# An antibody Fv against a DUF503 domain protein

A helical arginine, met by both antibody chains at once, is the landmark of this site on a DUF503 domain-containing protein from the Terrabacteria group.

Target sequence: MPAFVGLLTIDLQIPGASTLKQKRSAVKSLRERLVRQFSASVAETDQLDDPRRATLAVACVSGDKKHVEKVLANIEAAACRDRDVIVEGAFAEIL

Starting Fv: VH: QVQLQQSGAELMKPGASVKISCKATGYDLFDGPLEWVKQRPGHGLEWIGEIYPLFGLTHYNEKFKGKATFTADKSSNTAYMQLSSLTSEDSAVYYCARLLSLITEGMLYWGQGTSVTVSS VL: DIKMTQSPSSMYASLGERVTITCKASQDVNNLLNWFQQKPGKSPKTLIYRGSNLEDGVPSRFSGSGSGQDYSLTISSLEYEDMGIYYCLQAFGYHSTFGSGTKLEIK

Predicted structure:
């Protein structure tokens, strides 16, 4: 049975941050929450040196393509609910 | 073609519990969070909370913690809200709704409302 | 907890008039701001989502604008069917907040 891998890319603004340390703290908190709540793999992958922006990559694997799609949509919704970040963009694809 | 179909009106006694259903048709309820909203005459719209059915994750407005409990059933594509220890303050119209639009995709929908009347 | 200040609370306007209703959030809500219309005895109907996107089937005389903390709903030319109560909703954070509503009446 084939495995389906989903990738969600989330572009964030961190309005309360003025230093890289402050940005990384907010992003780490969000990343850890998403991992804990959705059992997904999450990493900051771009805009690493911008104190006010970040890019998260989220990966999910399953033998059920519809399940992968649902997990990614739920994670996007949860990121939009985080109080310390603003989701500026999102893009999901099945690899 | 998407609909959120809620259960019918309820006449309840103080101290009882009521369970309101919200059946989704035309989309999969488990694709994202579902919201619950209260409307009393003269009080506008008040957000109760949300459930992520796929994960059982819930967020409650602090005012409704202990009052409202959310569940969902995958096989029937239906969400539920239970209101406990009913008082006259719980008399209202209750809506289920999808209120969070996603960047990748999202449509907003409202149920038709469920009237709950609590009388002595 | 994000507070929404909606104004005016009520208003009268004439047919064909341009109508503007505003909502101000206590913090930046990243265009996660929706507008709804509710007629007596009916559930709310979505007009605008994510600040400025017109819901399918909503007349083009409705538009949403704004960003950050300040948002507006505009009816370019008022029609009889536009009477009702209008609400904004912020969906930023895990706790959504409605504005208090604006009752729109035709004089």

All structures and effects here come from computation, not experiment. Binder residues are marked HC (heavy chain) or LC (light chain) and numbered sequentially along each chain; unmarked residues are the target's. Each variant is built on, and compared with, the baseline, meaning the best design so far.

## The heavy-chain loops around N74

The first variant is HC G32K + HC Y52E + HC I103K + LC F92Y. In the baseline, HC G32 grazes N74, HC Y52 rests against N74, A77 and A78, and LC F92 covers I86. HC I103 lies along V87, G89 and A90, its backbone hydrogen-bonded to E76. Predicted recognition of the target is far poorer, and no reliable pose emerges. Putting charges on largely nonpolar surfaces is a plausible cause.

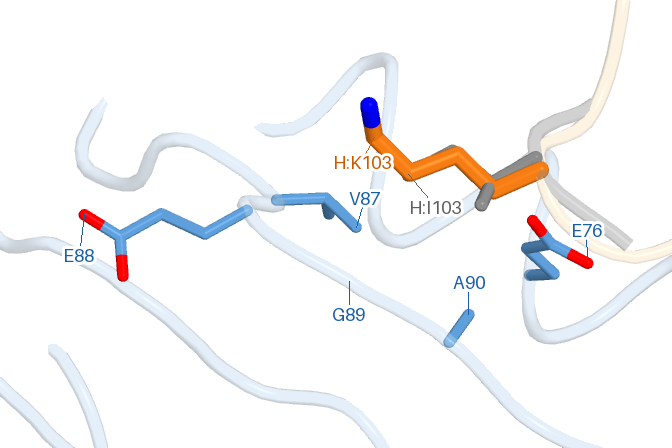
HC I103K beside target E76 and V87 to A90, with the old side chain gray, the new one orange and target residues blue. Throughout, dashed lines are the polar contacts of just the one model drawn; the discussion ignores those that don't recur across predictions.

HC G32Q + HC Y52I changes the same glycine and tyrosine beside N74. Binding is expected to decrease. HC I52 keeps N74 but misses A77 and A78, HC Q32 adds little, and HC F30 loses its backbone hydrogen bond to N74. The broad ring probably covers this alanine-rich helix face better.

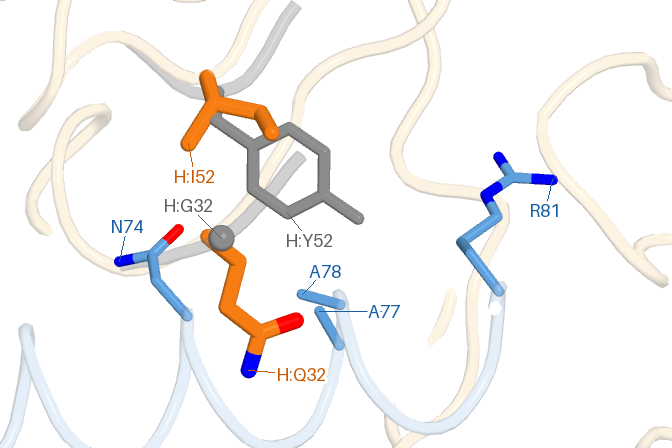
HC Y52I and HC G32Q with target N74, A77, A78 and R81.

HC P33A + HC L54H + HC I103L + LC N30F alters the strand contact of HC I103, along with HC P33 on A77 and HC L54 on H67, K70 and V71. LC N30 touches I86 and hydrogen-bonds to the V87 backbone. The modelled variant looks like a much worse binder. With no dependable pose, the cause cannot be located.

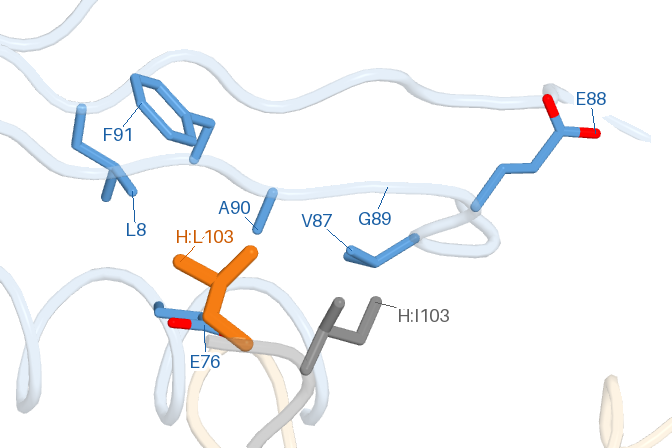
HC I103L, laid onto the baseline pose, near target L8, E76 and V87 to F91.

HC L54I + LC N30R + LC A91F + LC Y94Q revisits HC L54 on the helix and LC N30 on the strand. LC A91 and LC Y94 both bond to R81 through their backbones, and the tyrosine also leans on R81 and R83. The predicted interaction is weaker. HC I54 trades V71 for N74, LC R30 and LC F91 lose their predecessors' hydrogen bonds, and LC Q94 retains only the backbone link. These losses may add up.

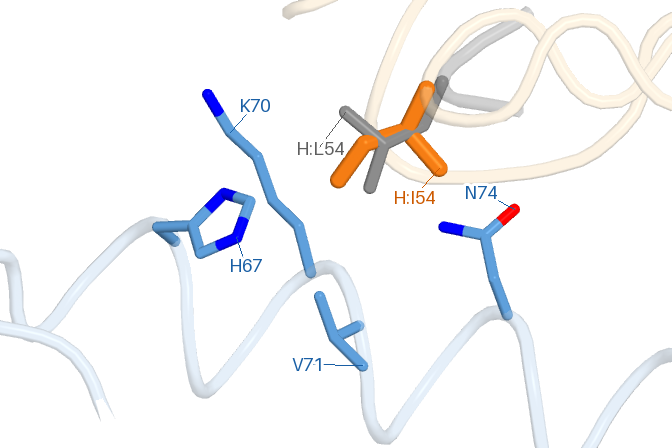
HC L54I with target H67, K70, V71 and N74.

HC G32R + HC L54P + HC F55M + LC G93S replaces the glycine near N74 and the HC L54/F55 pair, which together cover F38, H67, K70, V71 and N74. LC G93 makes a backbone hydrogen bond to R81. This variant is predicted to be by far the weaker binder, with no trustworthy pose. Smaller nonpolar coverage or the loss of compact, flexible glycines could be responsible.

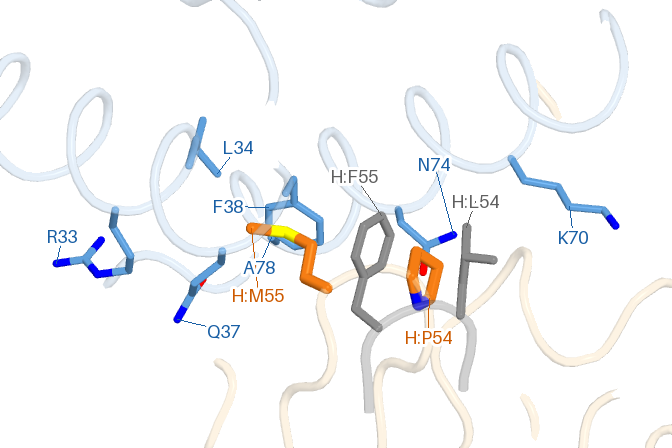
HC F55M and HC L54P, laid onto the baseline pose, near target Q37, F38, K70 and N74.

## CDR-H3 and the light chain around R81

HC L100P + HC T104K changes CDR-H3, where HC L100 sits on A77 and HC T104 hydrogen-bonds to E76 while touching A90 and F91. Computed binding is worse. Neither new residue holds a steady contact, and HC L102 leaves A73. Proline may distort the loop, so this says little about lysine alone.

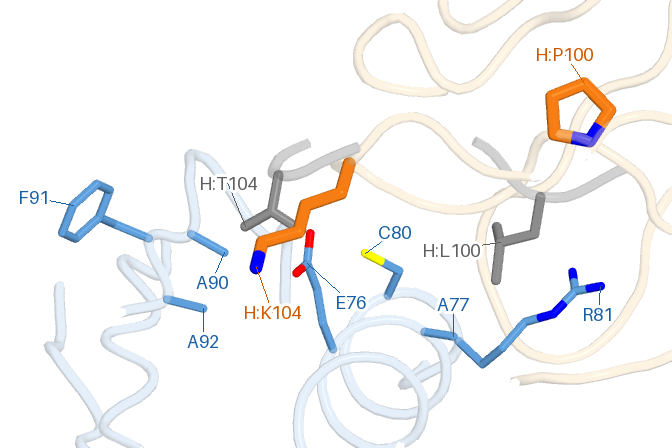
HC T104K and HC L100P with target E76, A77, R81 and A90 to A92.

HC D31A + LC F92H replaces an aspartate that only skims K70, A73 and N74, and the phenylalanine on I86. Predicted recognition is better, and this becomes the baseline. HC A31 settles against K70, while LC H92 hydrogen-bonds to the C80 backbone. A ring able to form such bonds may suit the exposed backbone here, though the effects are not separated.

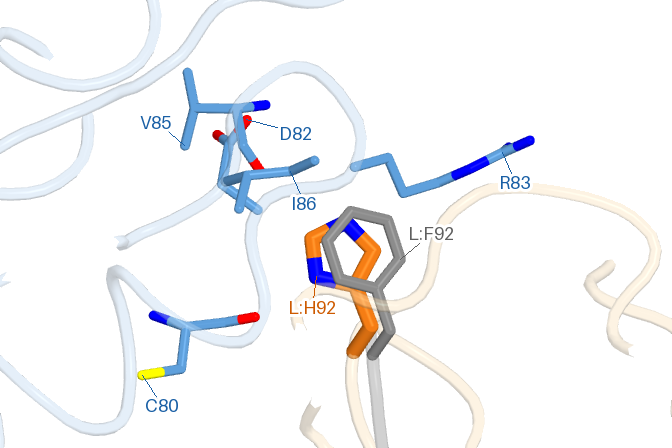
LC F92H with target C80, D82, R83, V85 and I86.

Next comes HC D28E + LC A91V + LC Y94V + LC S96G. HC D28 forms a salt bridge with K70, and LC A91 and LC S96 hydrogen-bond to R81. LC Y94 now hydrogen-bonds to R33 while resting on R81. Binding is expected to fall. The salt bridge and the position 91 backbone bond survive, but LC V94 scarcely reaches the target and LC G96 has no steady contact. Thinner support around R81 is the likely cost.

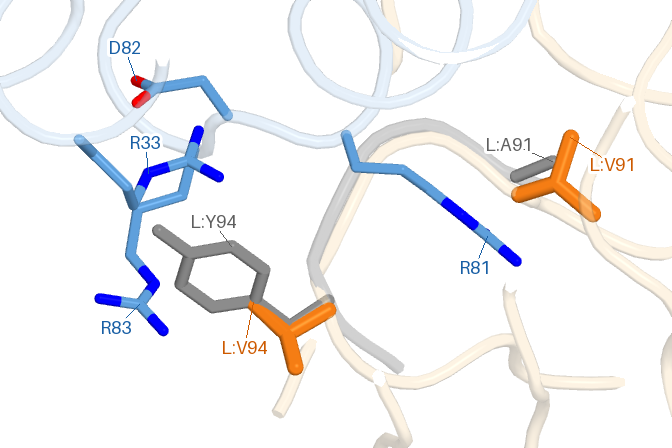
LC Y94V and LC A91V with target R33, R81, D82 and R83.

HC A31D + LC N30Y + LC G51A + LC A91G involves HC A31 against K70, LC N30 on I86 and V87, the non-contacting LC G51, and LC A91 at R81. In the prediction it looks like neither a better nor a worse binder, so the baseline stands. HC D31 makes a backbone hydrogen bond to N74, LC Y30 exchanges the V87 bond for contact with P15, and LC G91 still bonds to R81. Gains and losses may cancel.

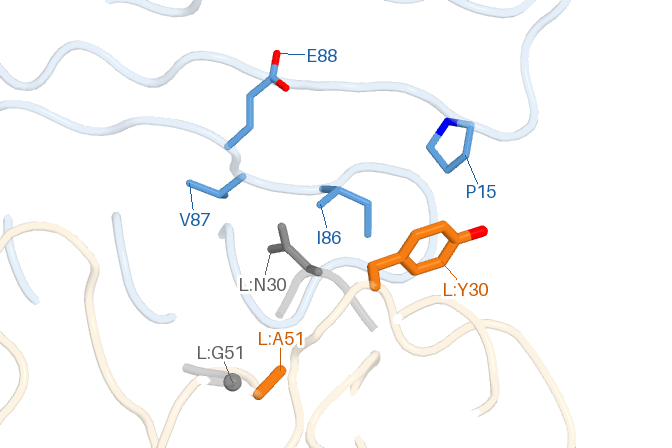
LC N30Y and LC G51A with target P15, I86, V87 and E88.

HC L57H + LC Y94D replaces the leucine against Q37 and the tyrosine between R33 and R81. The modelled interaction roughly matches that of the baseline, which is kept. HC H57 reaches F38 as well as Q37, whereas LC D94 only brushes R81. The added contact, or a negative charge near several arginines, may offset losing the ring.

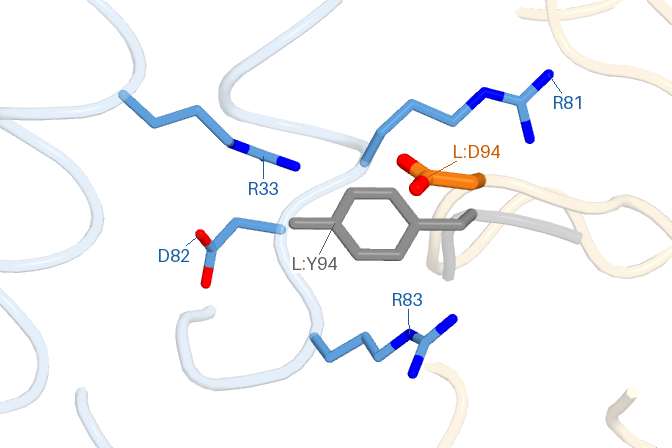
LC Y94D with target R33, R81, D82 and R83.

## E76 and the flanks of the site

HC S101T + HC T104R + LC N30Y + LC A91L starts from HC S101, which has no steady contact, and HC T104 on E76 and A90. LC N30 lies on I86 and V87, and LC A91 bonds to R81. The variant is predicted to be the stronger binder and becomes the baseline. HC R104 keeps the backbone bond to E76, adds a salt bridge, and extends over F91 and A92. LC Y30 covers P15 and I86, LC L91 keeps its bond, and HC T101 stays clear. Arginine's charge and long stem plausibly suit an acid beside a nonpolar strand, but it is not tested alone.

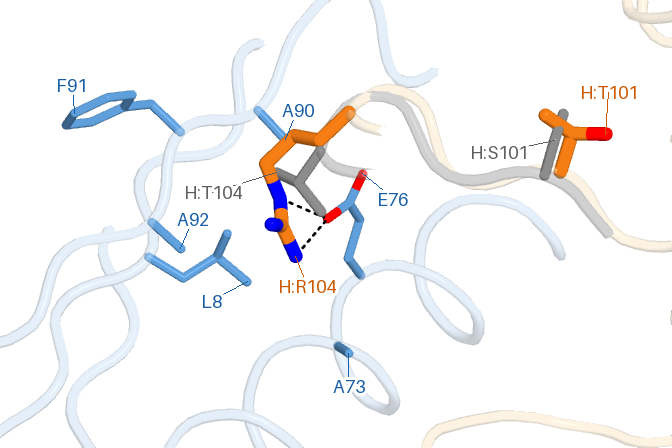
HC T104R and HC S101T with target L8, A73, E76 and A90 to A92.

HC L57I + HC G106N + LC G51A + LC H95T changes the leucine on Q37, two glycines without steady contacts, and a histidine at the fringe of R81. Computed binding is better, and all of these replacements carry forward. HC I57 adds F38, and HC R104 now reaches L8; the other new residues make little or no contact. Extra nonpolar packing may help, as may indirect changes in loop shape.

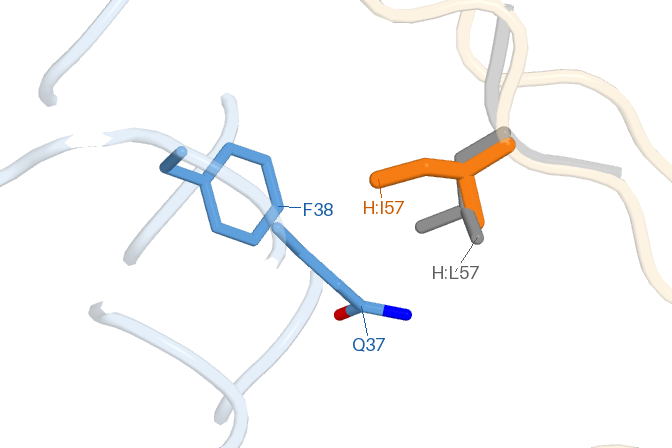
HC L57I with target Q37 and F38.

In HC F30I + HC E35V + HC L54Y + LC L32I, the outgoing HC F30 bonds to N74 through its backbone and HC E35 forms a salt bridge with R81. HC L54 covers H67, K70 and V71, and LC L32 grazes C80 and I86. Predicted recognition is much poorer. HC V35 loses R81, and HC Y54 holds only H67, albeit with a hydrogen bond. HC I30 keeps the N74 bond, and LC I32 remains marginal. The missing salt bridge and reduced helix coverage are the likeliest causes.

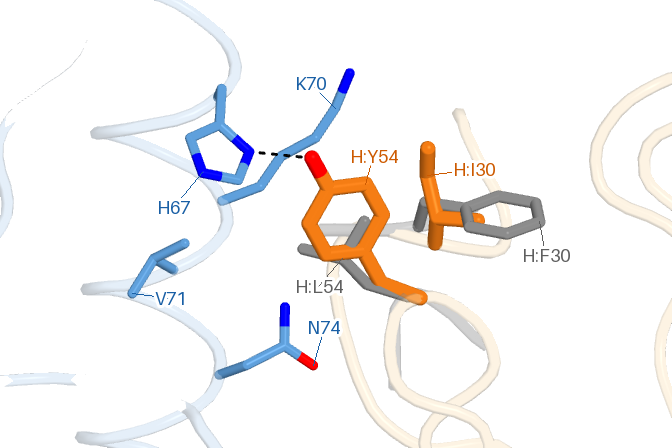
HC L54Y and HC F30I with target H67, K70, V71 and N74.

HC R104F + LC H92E removes the arginine spanning L8, E76 and A90 to A92, and the histidine, now against R83. Binding is expected to decrease. HC F104 lies against E69, L72 and A92, away from E76, while HC I103 slips off V87 and G89. LC E92 makes only glancing contacts. Nonpolar bulk apparently does not substitute for the E76 pairing.

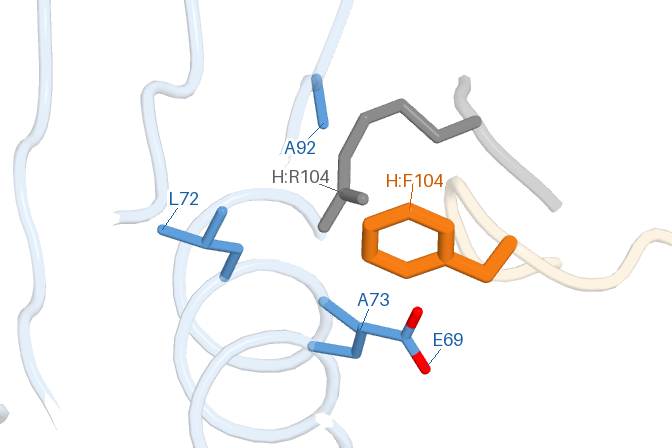
HC R104F, with the baseline binder laid onto the new pose, beside target E69, L72, A73 and A92.

HC L100Y + HC L102D + HC R104T + HC E105G reworks CDR-H3. HC L100 touches A77 and R81, HC L102 covers E76 and A77, HC R104 pairs with E76, and HC E105 has no steady contact. The modelled variant looks like a far worse binder. HC Y100 hydrogen-bonds to R81, but the other new residues make no lasting contact. Threonine does engage E76 in the starting design, so repulsion between HC D102 and E76 may help displace the loop.

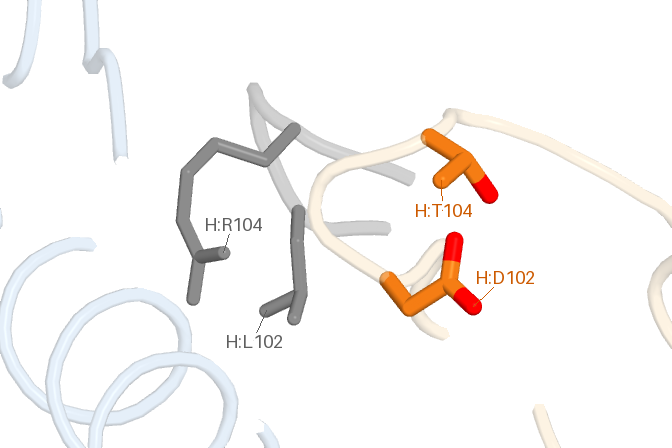
HC R104T and HC L102D, with the baseline binder laid onto the new pose and no target residue close enough to draw.

## The interface as a whole

The best design carries HC D31A + HC L57I + HC S101T + HC T104R + HC G106N + LC N30Y + LC G51A + LC A91L + LC F92H + LC H95T. It is predicted to bind far better than the start, with a confidently modelled interface.

Final Fv: VH: QVQLQQSGAELMKPGASVKISCKATGYDLFAGPLEWVKQRPGHGLEWIGEIYPLFGITHYNEKFKGKATFTADKSSNTAYMQLSSLTSEDSAVYYCARLLTLIRENMLYWGQGTSVTVSS VL: DIKMTQSPSSMYASLGERVTITCKASQDVYNLLNWFQQKPGKSPKTLIYRASNLEDGVPSRFSGSGSGQDYSLTISSLEYEDMGIYYCLQLHGYTSTFGSGTKLEIK

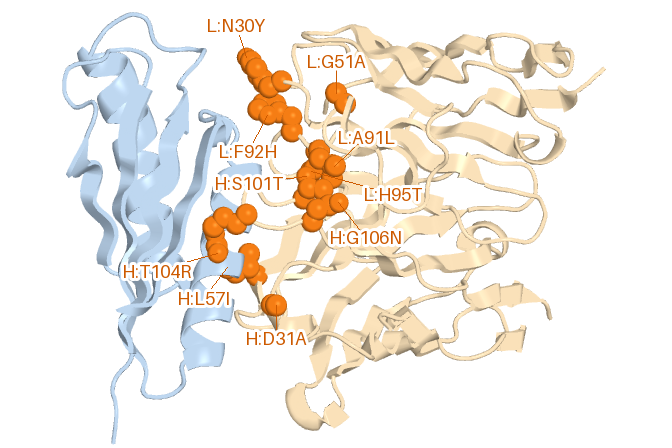
The final complex, with the target pale blue, the binder pale orange and side chains that differ from the start as orange spheres.

The predictions favor complementary charges at the main anchors: acidic HC E35 and HC E50 for R81, HC D28 for K70, and arginine at HC 104 for E76. R81 also takes hydrogen bonds from LC S96 and the CDR-L3 backbone, with glycine, alanine or leucine workable at LC 91.

Between those anchors, the models prefer nonpolar coverage. HC Y52, HC L100 and HC L102 lie over the helix around A77; HC L54, HC F55 and HC I57 span V71 and F38; and HC I103 follows the strand. At the rim, histidine fits LC 92 and tyrosine fits LC 30.

The predictions argue against charges at HC 52, 102 or 103, proline in the contact loops, enlarging HC G32, replacing HC L54, and giving up the salt bridges to R81 or E76. Since every variant combines replacements, these single-position preferences remain inferences.